# Antibody substitutions against a small-conductance mechanosensitive channel

A histidine near the end of a helix, just before a serine-containing loop, marks this site on the small-conductance mechanosensitive channel from Pseudomonadota. The binder was an antibody Fv. All structures and binding effects described here were computed, and none was measured in a laboratory.

Target, possibly a single domain: MVIPNRKIVGEILHNYGPIRQLNIVVEVAYGTDINVTLGLIAEILHASSRVLQNPAPVCGVSRLAESGIAISITPWVNVPDYVAAVNEVNKTILERFSAHGIVIPVPQREVKMLG

Starting design: VH: QVQLQQSGAELVKPGASVKLSCKASGYTFTDHKMYWVKQRPGQGLEWIGEINPDNSRTNFNEKFKSKATLTVDKSSSTAYMQLSSLTSEDSAVYYCTRDLVSEYWGQGTLVTVSA VL: DIQMTQSPASLSVSVGETVTITCRASENIYAALAWYQQKQGKSPQLLVYAAVFLADGVPSRFSGSGSGTQYSLKINSLQSEDFGSYYCQHYLHLPATFGGGTKLEIK

Numbering is sequential along each chain. H: and L: mark the antibody's heavy and light chains, and residues without a prefix belong to the target.

At the start, H:L100, L:L92 and L:L94 surrounded that histidine, H46. H:K33 and H:N52 met the loop at S49, while the light chain covered the helix from N35 to E43 and reached H100.

## 1. H:R57Q and H:L100F

H:R57Q in CDR-H2 and H:L100F in CDR-H3 gave a predicted gain. The arginine had only grazed L52 and N78, whereas the glutamine hydrogen-bonded to N78. The phenylalanine lay against H46, as the leucine had. Elsewhere, H:V101 met E43, and new hydrogen bonds joined the H:D31 backbone to S49 and L:Y91 to the G39 backbone. Either substitution could have helped, and both were carried forward.

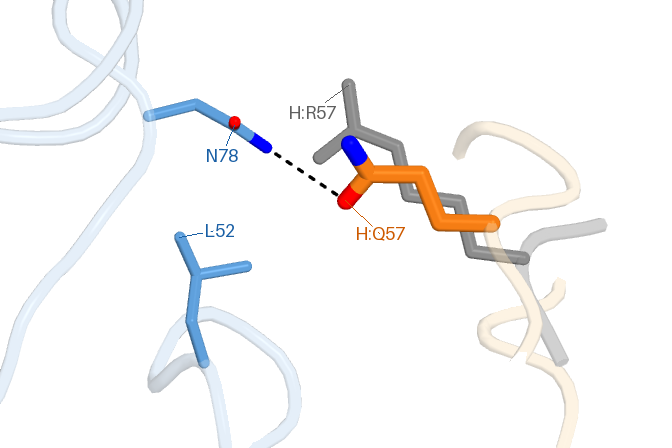
H:R57Q near L52 and N78, with the old side chain gray, the new one orange and target residues blue. Throughout, dashed lines are the polar contacts of just the one model drawn; some don't hold up in repeat predictions, and the text doesn't count them.

## 2. H:E50R and L:A31I

Combining H:E50R in CDR-H2 with L:A31I in CDR-L1 brought a large predicted loss against the best design so far, with no reliable pose. The glutamate had skimmed Q53, and the alanine had rested against N35. Charge reversal or a branched side chain crowding the helix could have been responsible.

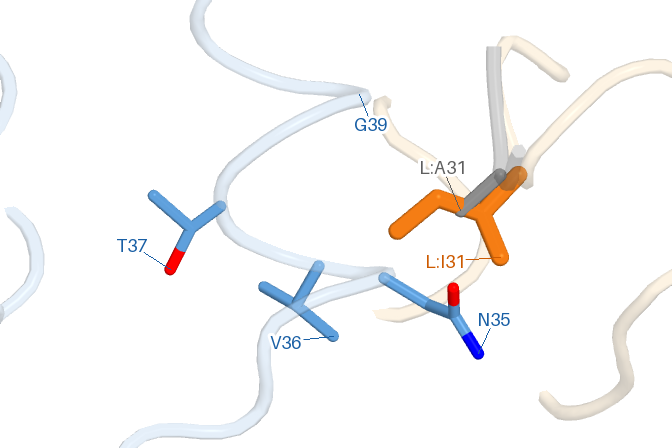
L:A31I beside N35, V36, T37 and G39.

## 3. H:V101H and L:F53S

With H:V101H in CDR-H3 and L:F53S in CDR-L2, the modelled interaction got much weaker. The histidine kept the valine's contact with E43 and added a hydrogen bond, but the serine gave up the phenylalanine's hold on V36 and H100. The antibody shifted, gaining hydrogen bonds to H46 while losing contacts with S49 and V51. The new polar bonds apparently could not compensate.

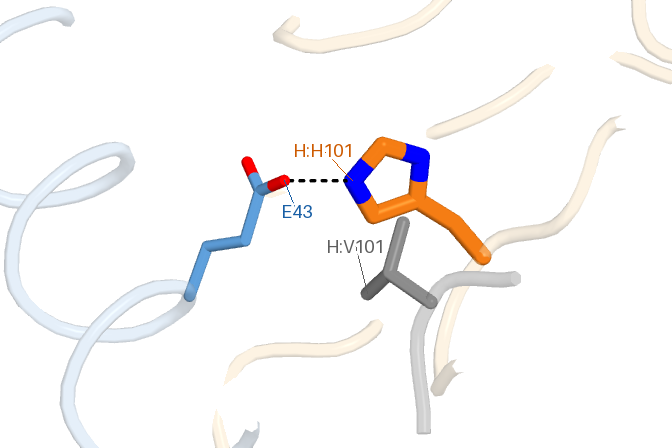
H:V101H next to E43.

## 4. L:F53L and L:L92V

L:F53L and the CDR-L3 substitution L:L92V were computed to be strongly unfavorable, leaving the pose uncertain. One removed the ring against V36 and H100. The other introduced a beta-branched residue where the backbone had hydrogen-bonded to H46. Keeping both positions hydrophobic was not enough.

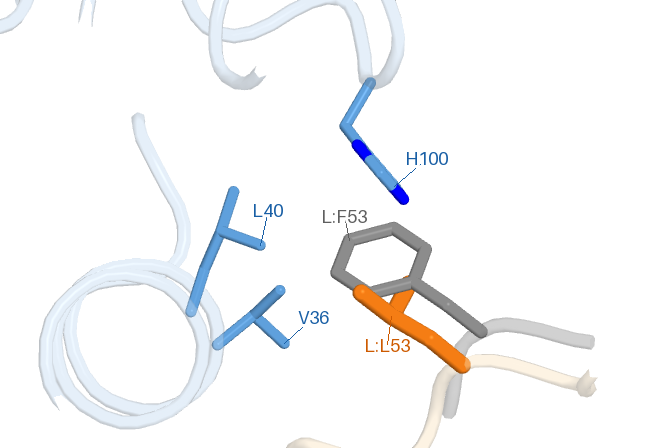
L:F53L with V36, L40 and H100.

## 5. H:H32I and H:K33L

The CDR-H1 pair H:H32I and H:K33L was predicted to bind far more weakly, and no dependable pose emerged. The histidine had only brushed A47 and S49, but the lysine had lain against S49 and hydrogen-bonded to the V51 backbone. Leucine's side chain cannot donate that bond, which may explain part of the loss.

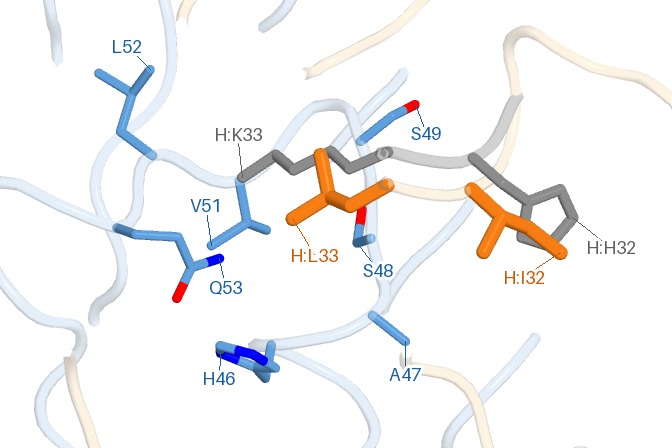
H:K33L and H:H32I beside the target stretch from H46 to Q53.

## 6. H:D99G and H:F100M

The modelled interaction got stronger with H:D99G and H:F100M, both in CDR-H3. The aspartate's marginal contact with A47 disappeared, methionine took over against H46, and H:E50 settled against Q53. A more flexible loop and side chain may have fitted better around H46, though the contacts changed little. Both substitutions were kept.

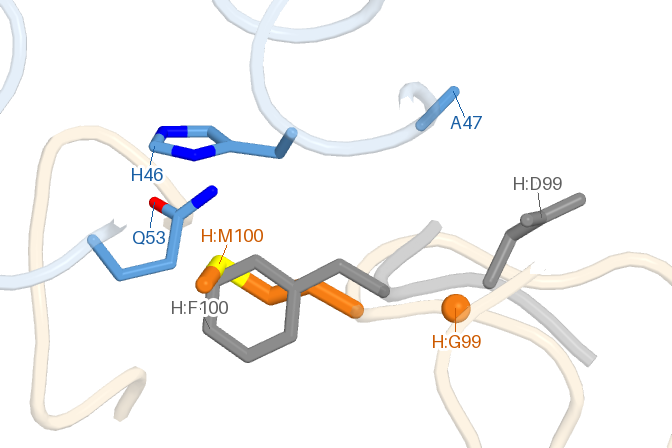
H:F100M and H:D99G near H46, A47 and Q53.

## 7. L:F53Q and L:L92E

A large predicted loss followed L:F53Q and L:L92E, and the antibody could not be placed reliably. Glutamine replaced the ring against V36 and H100 with a polar group. Glutamate put a charge on the residue whose backbone had held H46. Either could have been costly to bury.

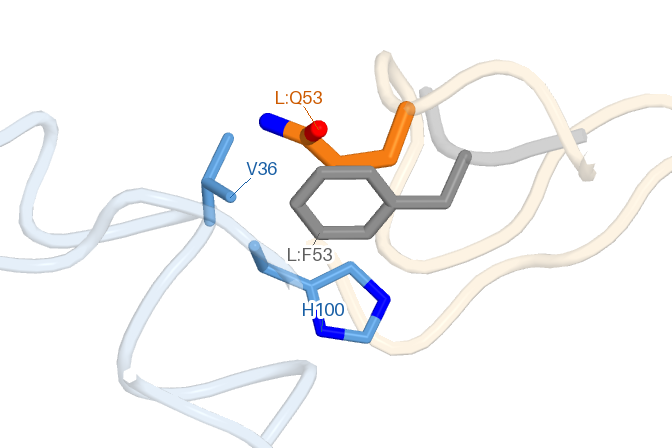
L:F53Q beside V36 and H100.

## 8. H:H32D and H:M100Y

H:H32D with H:M100Y was computed to be very unfavorable. The aspartate grazed A47 and S49 as the histidine had, and the tyrosine still lay against H46. However, the H:E50 contact with Q53, the L:A31 contact with N35 and the L:Y91 bond to G39 disappeared. Phenylalanine had been accommodated at H:100, so the tyrosine's hydroxyl or the new charge at H:32 was a likelier cause than the ring.

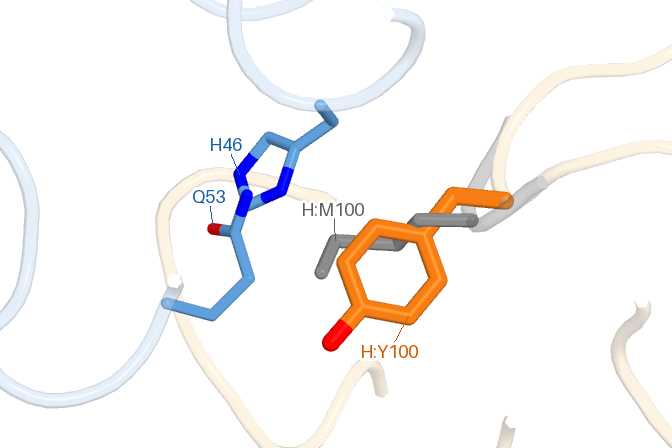
H:M100Y near H46 and Q53.

## 9. H:D31S and L:F53I

The design carrying H:D31S in CDR-H1 and L:F53I was predicted to bind more weakly. The serine kept the backbone hydrogen bond to S49 and added one between the two backbones. The isoleucine retained V36 and H100 and also reached L40. Nearby, framework residue L:Y49 gained a hydrogen bond to R96 but stopped resting against H100, suggesting a poorer fit around that histidine.

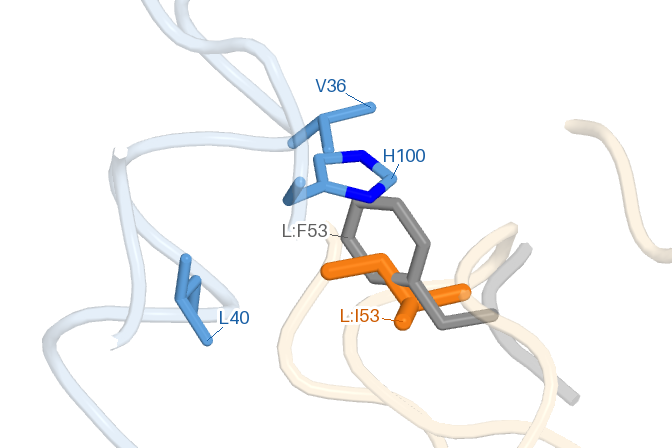
L:F53I among V36, L40 and H100.

## 10. L:Y30H and L:A31E

L:Y30H and L:A31E, neighbors in CDR-L1, made the modelled interaction much weaker and left no convincing pose. The tyrosine had lain against L38, its backbone bonded to that of G39. Histidine offered less hydrophobic surface, while glutamate brought bulk and charge to the alanine's place beside N35. Both plausibly disturbed this close approach to the helix.

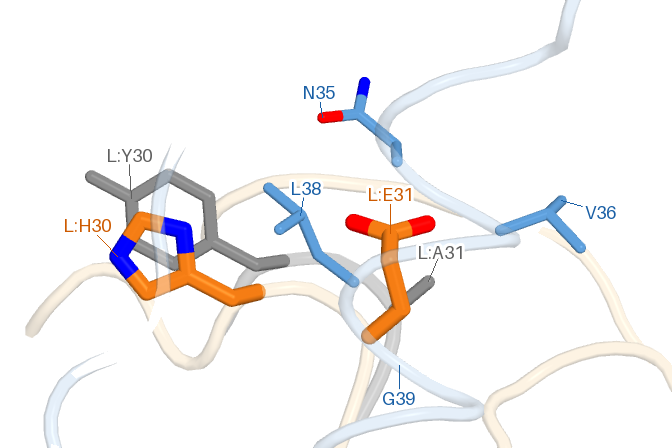
L:Y30H and L:A31E along N35, V36, L38 and G39.

## 11. H:N52R and L:F53M

H:N52R in CDR-H2 together with L:F53M produced a predicted loss. The arginine traded the asparagine's hydrogen bond to the S49 backbone for contact with R50 and a salt bridge to D81. The methionine touched L40 and H100 but let go of V36, and H:V101 lost E43. The salt bridge seemingly did not repay those losses.

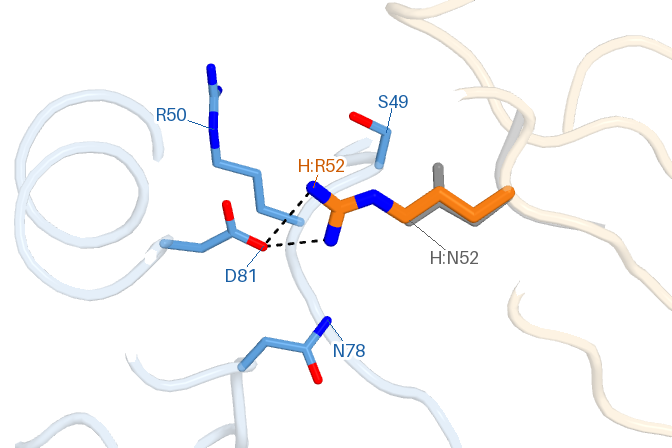
H:N52R with S49, R50, N78 and D81.

## 12. H:Y35R and L:A31V

Much weaker binding was predicted for H:Y35R in CDR-H1 with L:A31V, and the pose was unresolved. The tyrosine had lightly touched H46 and Q53, so arginine may have brought charge too close to the center of the interface. Valine, like isoleucine earlier, added branching where alanine had met N35.

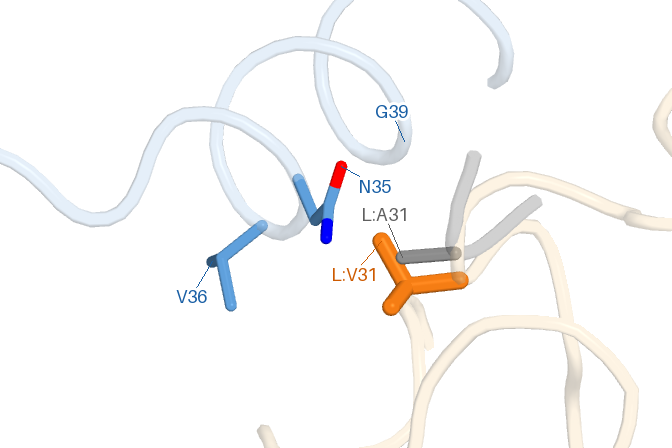
L:A31V beside N35, V36 and G39.

## 13. H:N52S and L:A31P

The pairing of H:N52S and L:A31P gave a large predicted loss, with no trustworthy pose. Serine may have been too short to reproduce the asparagine's bond to the S49 backbone. Proline could have distorted CDR-L1 at N35, right beside the L:Y30 backbone bond to G39.

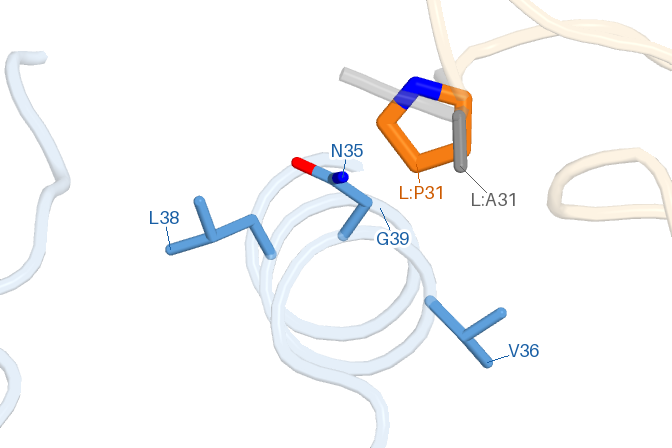
L:A31P near N35, V36, L38 and G39.

## 14. H:S56G and L:A96G

H:S56G in CDR-H2 and L:A96G in CDR-L3 left predicted binding essentially unchanged. Neither position touched the target consistently, before or after. H:D31 and H:H32 gained hydrogen bonds to the backbones of S49 and A47, but H:D54 approached the like-charged D81, H:E50 lost Q53, and L:L92 lost its bond to H46. These shifts may have cancelled, and neither substitution was kept.

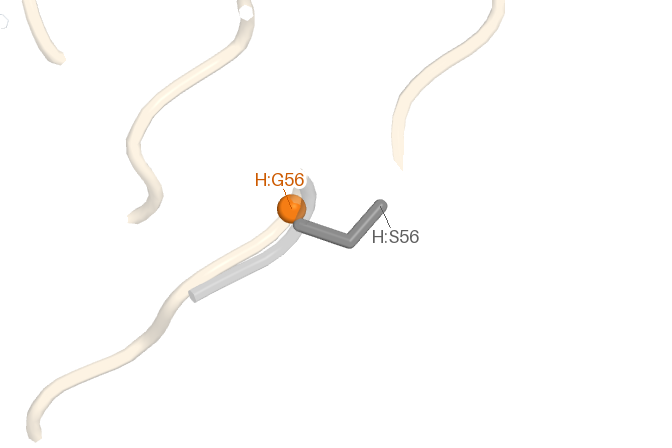
H:S56G, with no target residue close enough to be drawn.

## 15. H:K33R and L:H93Y

With H:K33R and the CDR-L3 substitution L:H93Y, the antibody was predicted to bind more tightly. The lysine had touched S49 and bonded to the V51 backbone. The arginine hydrogen-bonded to the backbones of S48, S49 and V51 and lay against S49 and Q53. Its guanidinium group suits a loop with exposed carbonyls, making it the likelier contributor, though it was not tested alone. The tyrosine only skimmed H46 and A56, as the histidine had. Both were carried forward.

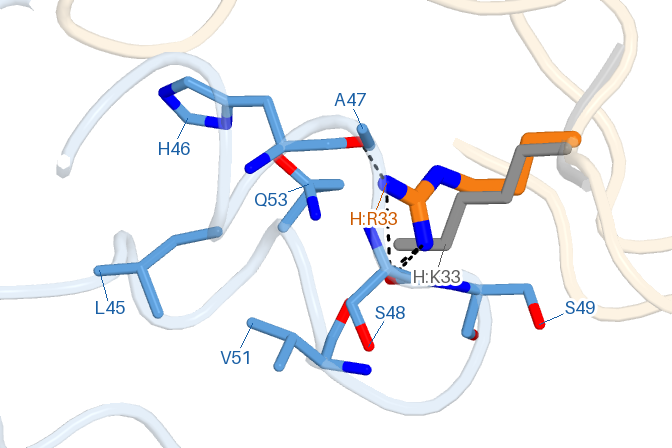
H:K33R beside L45, H46, A47, S48, S49, V51 and Q53.

## 16. H:D31Y and L:Y91S

The modelled interaction weakened with H:D31Y and the CDR-L3 substitution L:Y91S. The backbone bonds from these positions to S49 and H46 survived. The serine, however, lost the tyrosine's contacts with A42 and E43 and its hydrogen bond to the G39 backbone. L:A50 also came away from G39 and L40, suggesting that the ring had helped seat the light chain on the helix.

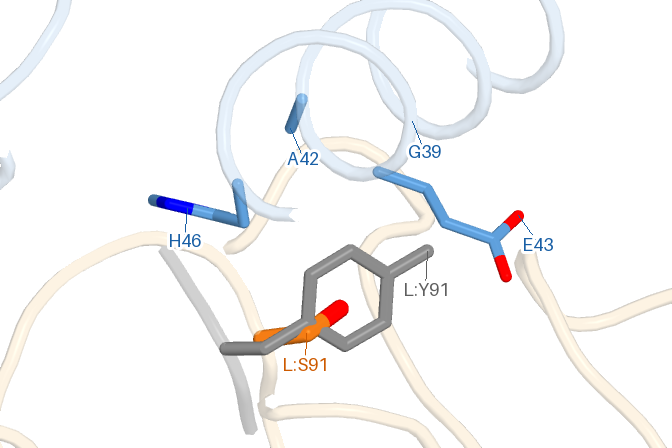
L:Y91S facing G39, A42, E43 and H46.

## 17. H:Q57W and L:V52W

H:Q57W and the CDR-L2 substitution L:V52W were computed to be highly unfavorable. The heavy-chain tryptophan spread across H14, N15, L52 and N78 but gave up the glutamine's hydrogen bond to N78. The light-chain tryptophan touched V36, as the valine had, and L:S67 gained contact with N35. Beyond the lost bond, the contacts did not explain so large a decline.

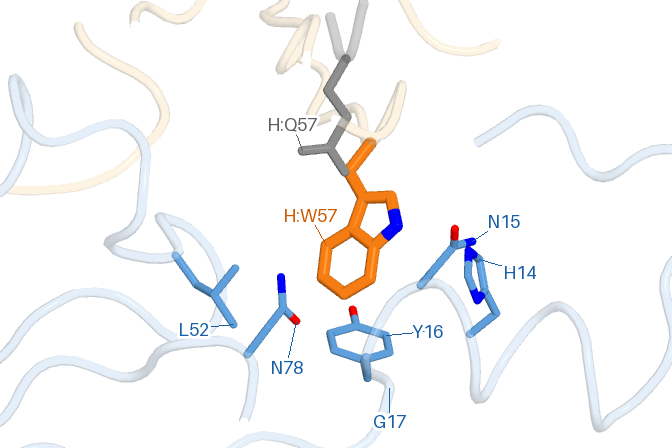
H:Q57W near H14, N15, Y16, G17, L52 and N78.

## 18. L:A31S and L:A96G

Predicted binding stayed about level with L:A31S and L:A96G. The serine rested against N35 like the alanine, and L:96 again made no lasting target contact. H:E50 lost Q53 and H:Q57 lost its bond to N78, so neither contact appeared indispensable. Serine's tolerance at L:31 suggested that small size mattered there. Neither substitution was retained.

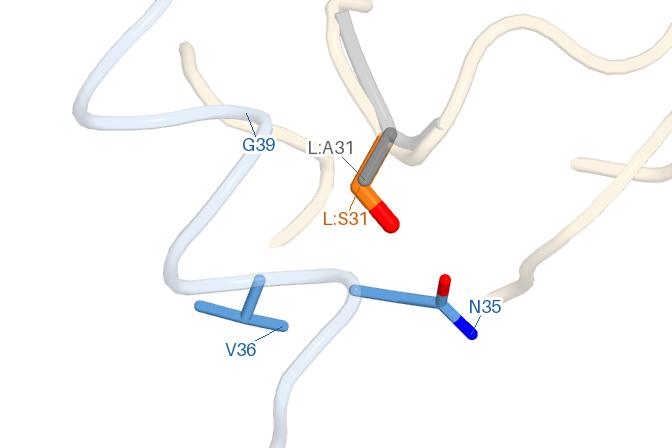
L:A31S beside N35, V36 and G39.

## The best design

Design 15 was the best overall, carrying H:K33R, H:R57Q, H:D99G, H:L100M and L:H93Y. It had a confidently modelled interface and was predicted to bind far more tightly than the start.

Final design: VH: QVQLQQSGAELVKPGASVKLSCKASGYTFTDHRMYWVKQRPGQGLEWIGEINPDNSQTNFNEKFKSKATLTVDKSSSTAYMQLSSLTSEDSAVYYCTRGMVSEYWGQGTLVTVSA VL: DIQMTQSPASLSVSVGETVTITCRASENIYAALAWYQQKQGKSPQLLVYAAVFLADGVPSRFSGSGSGTQYSLKINSLQSEDFGSYYCQHYLYLPATFGGGTKLEIK

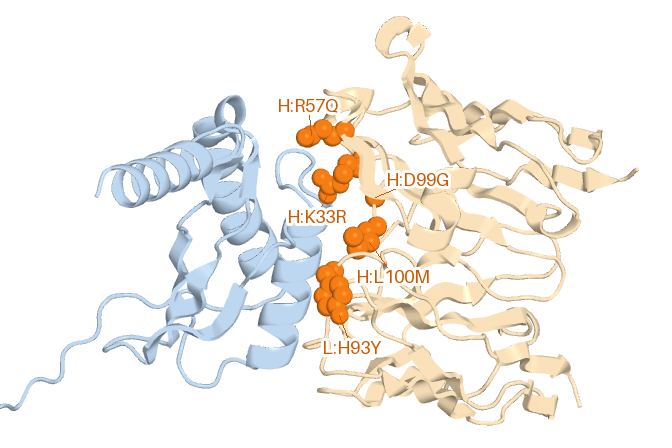
The final complex, with the target pale blue, the binder pale orange and side chains that differ from the start as orange spheres.

## What this target wants

The predictions favored a binder that enclosed H46, lay close along the preceding helix and hydrogen-bonded to the following loop. Because substitutions came in pairs, the preferences at individual positions remain inferences.

Around H46, they favored a hydrophobic side chain at H:100, with methionine in the best design, and leucine at L:92, whose backbone bonded to the histidine. At the loop, they favored a long hydrogen-bond donor at H:33, especially arginine, and asparagine at H:52. Glutamine at H:57 offered a bond to N78.

Along the helix, the models favored tyrosines at L:30 and L:91, alanine or serine at L:31, and phenylalanine at L:53 against V36 and H100. Every design that replaced that phenylalanine or put something larger than serine at L:31 suffered a predicted loss. The predictions also argued against arginine at H:35 or H:50, tryptophan at H:57 or L:52, and trading established contacts for a new salt bridge.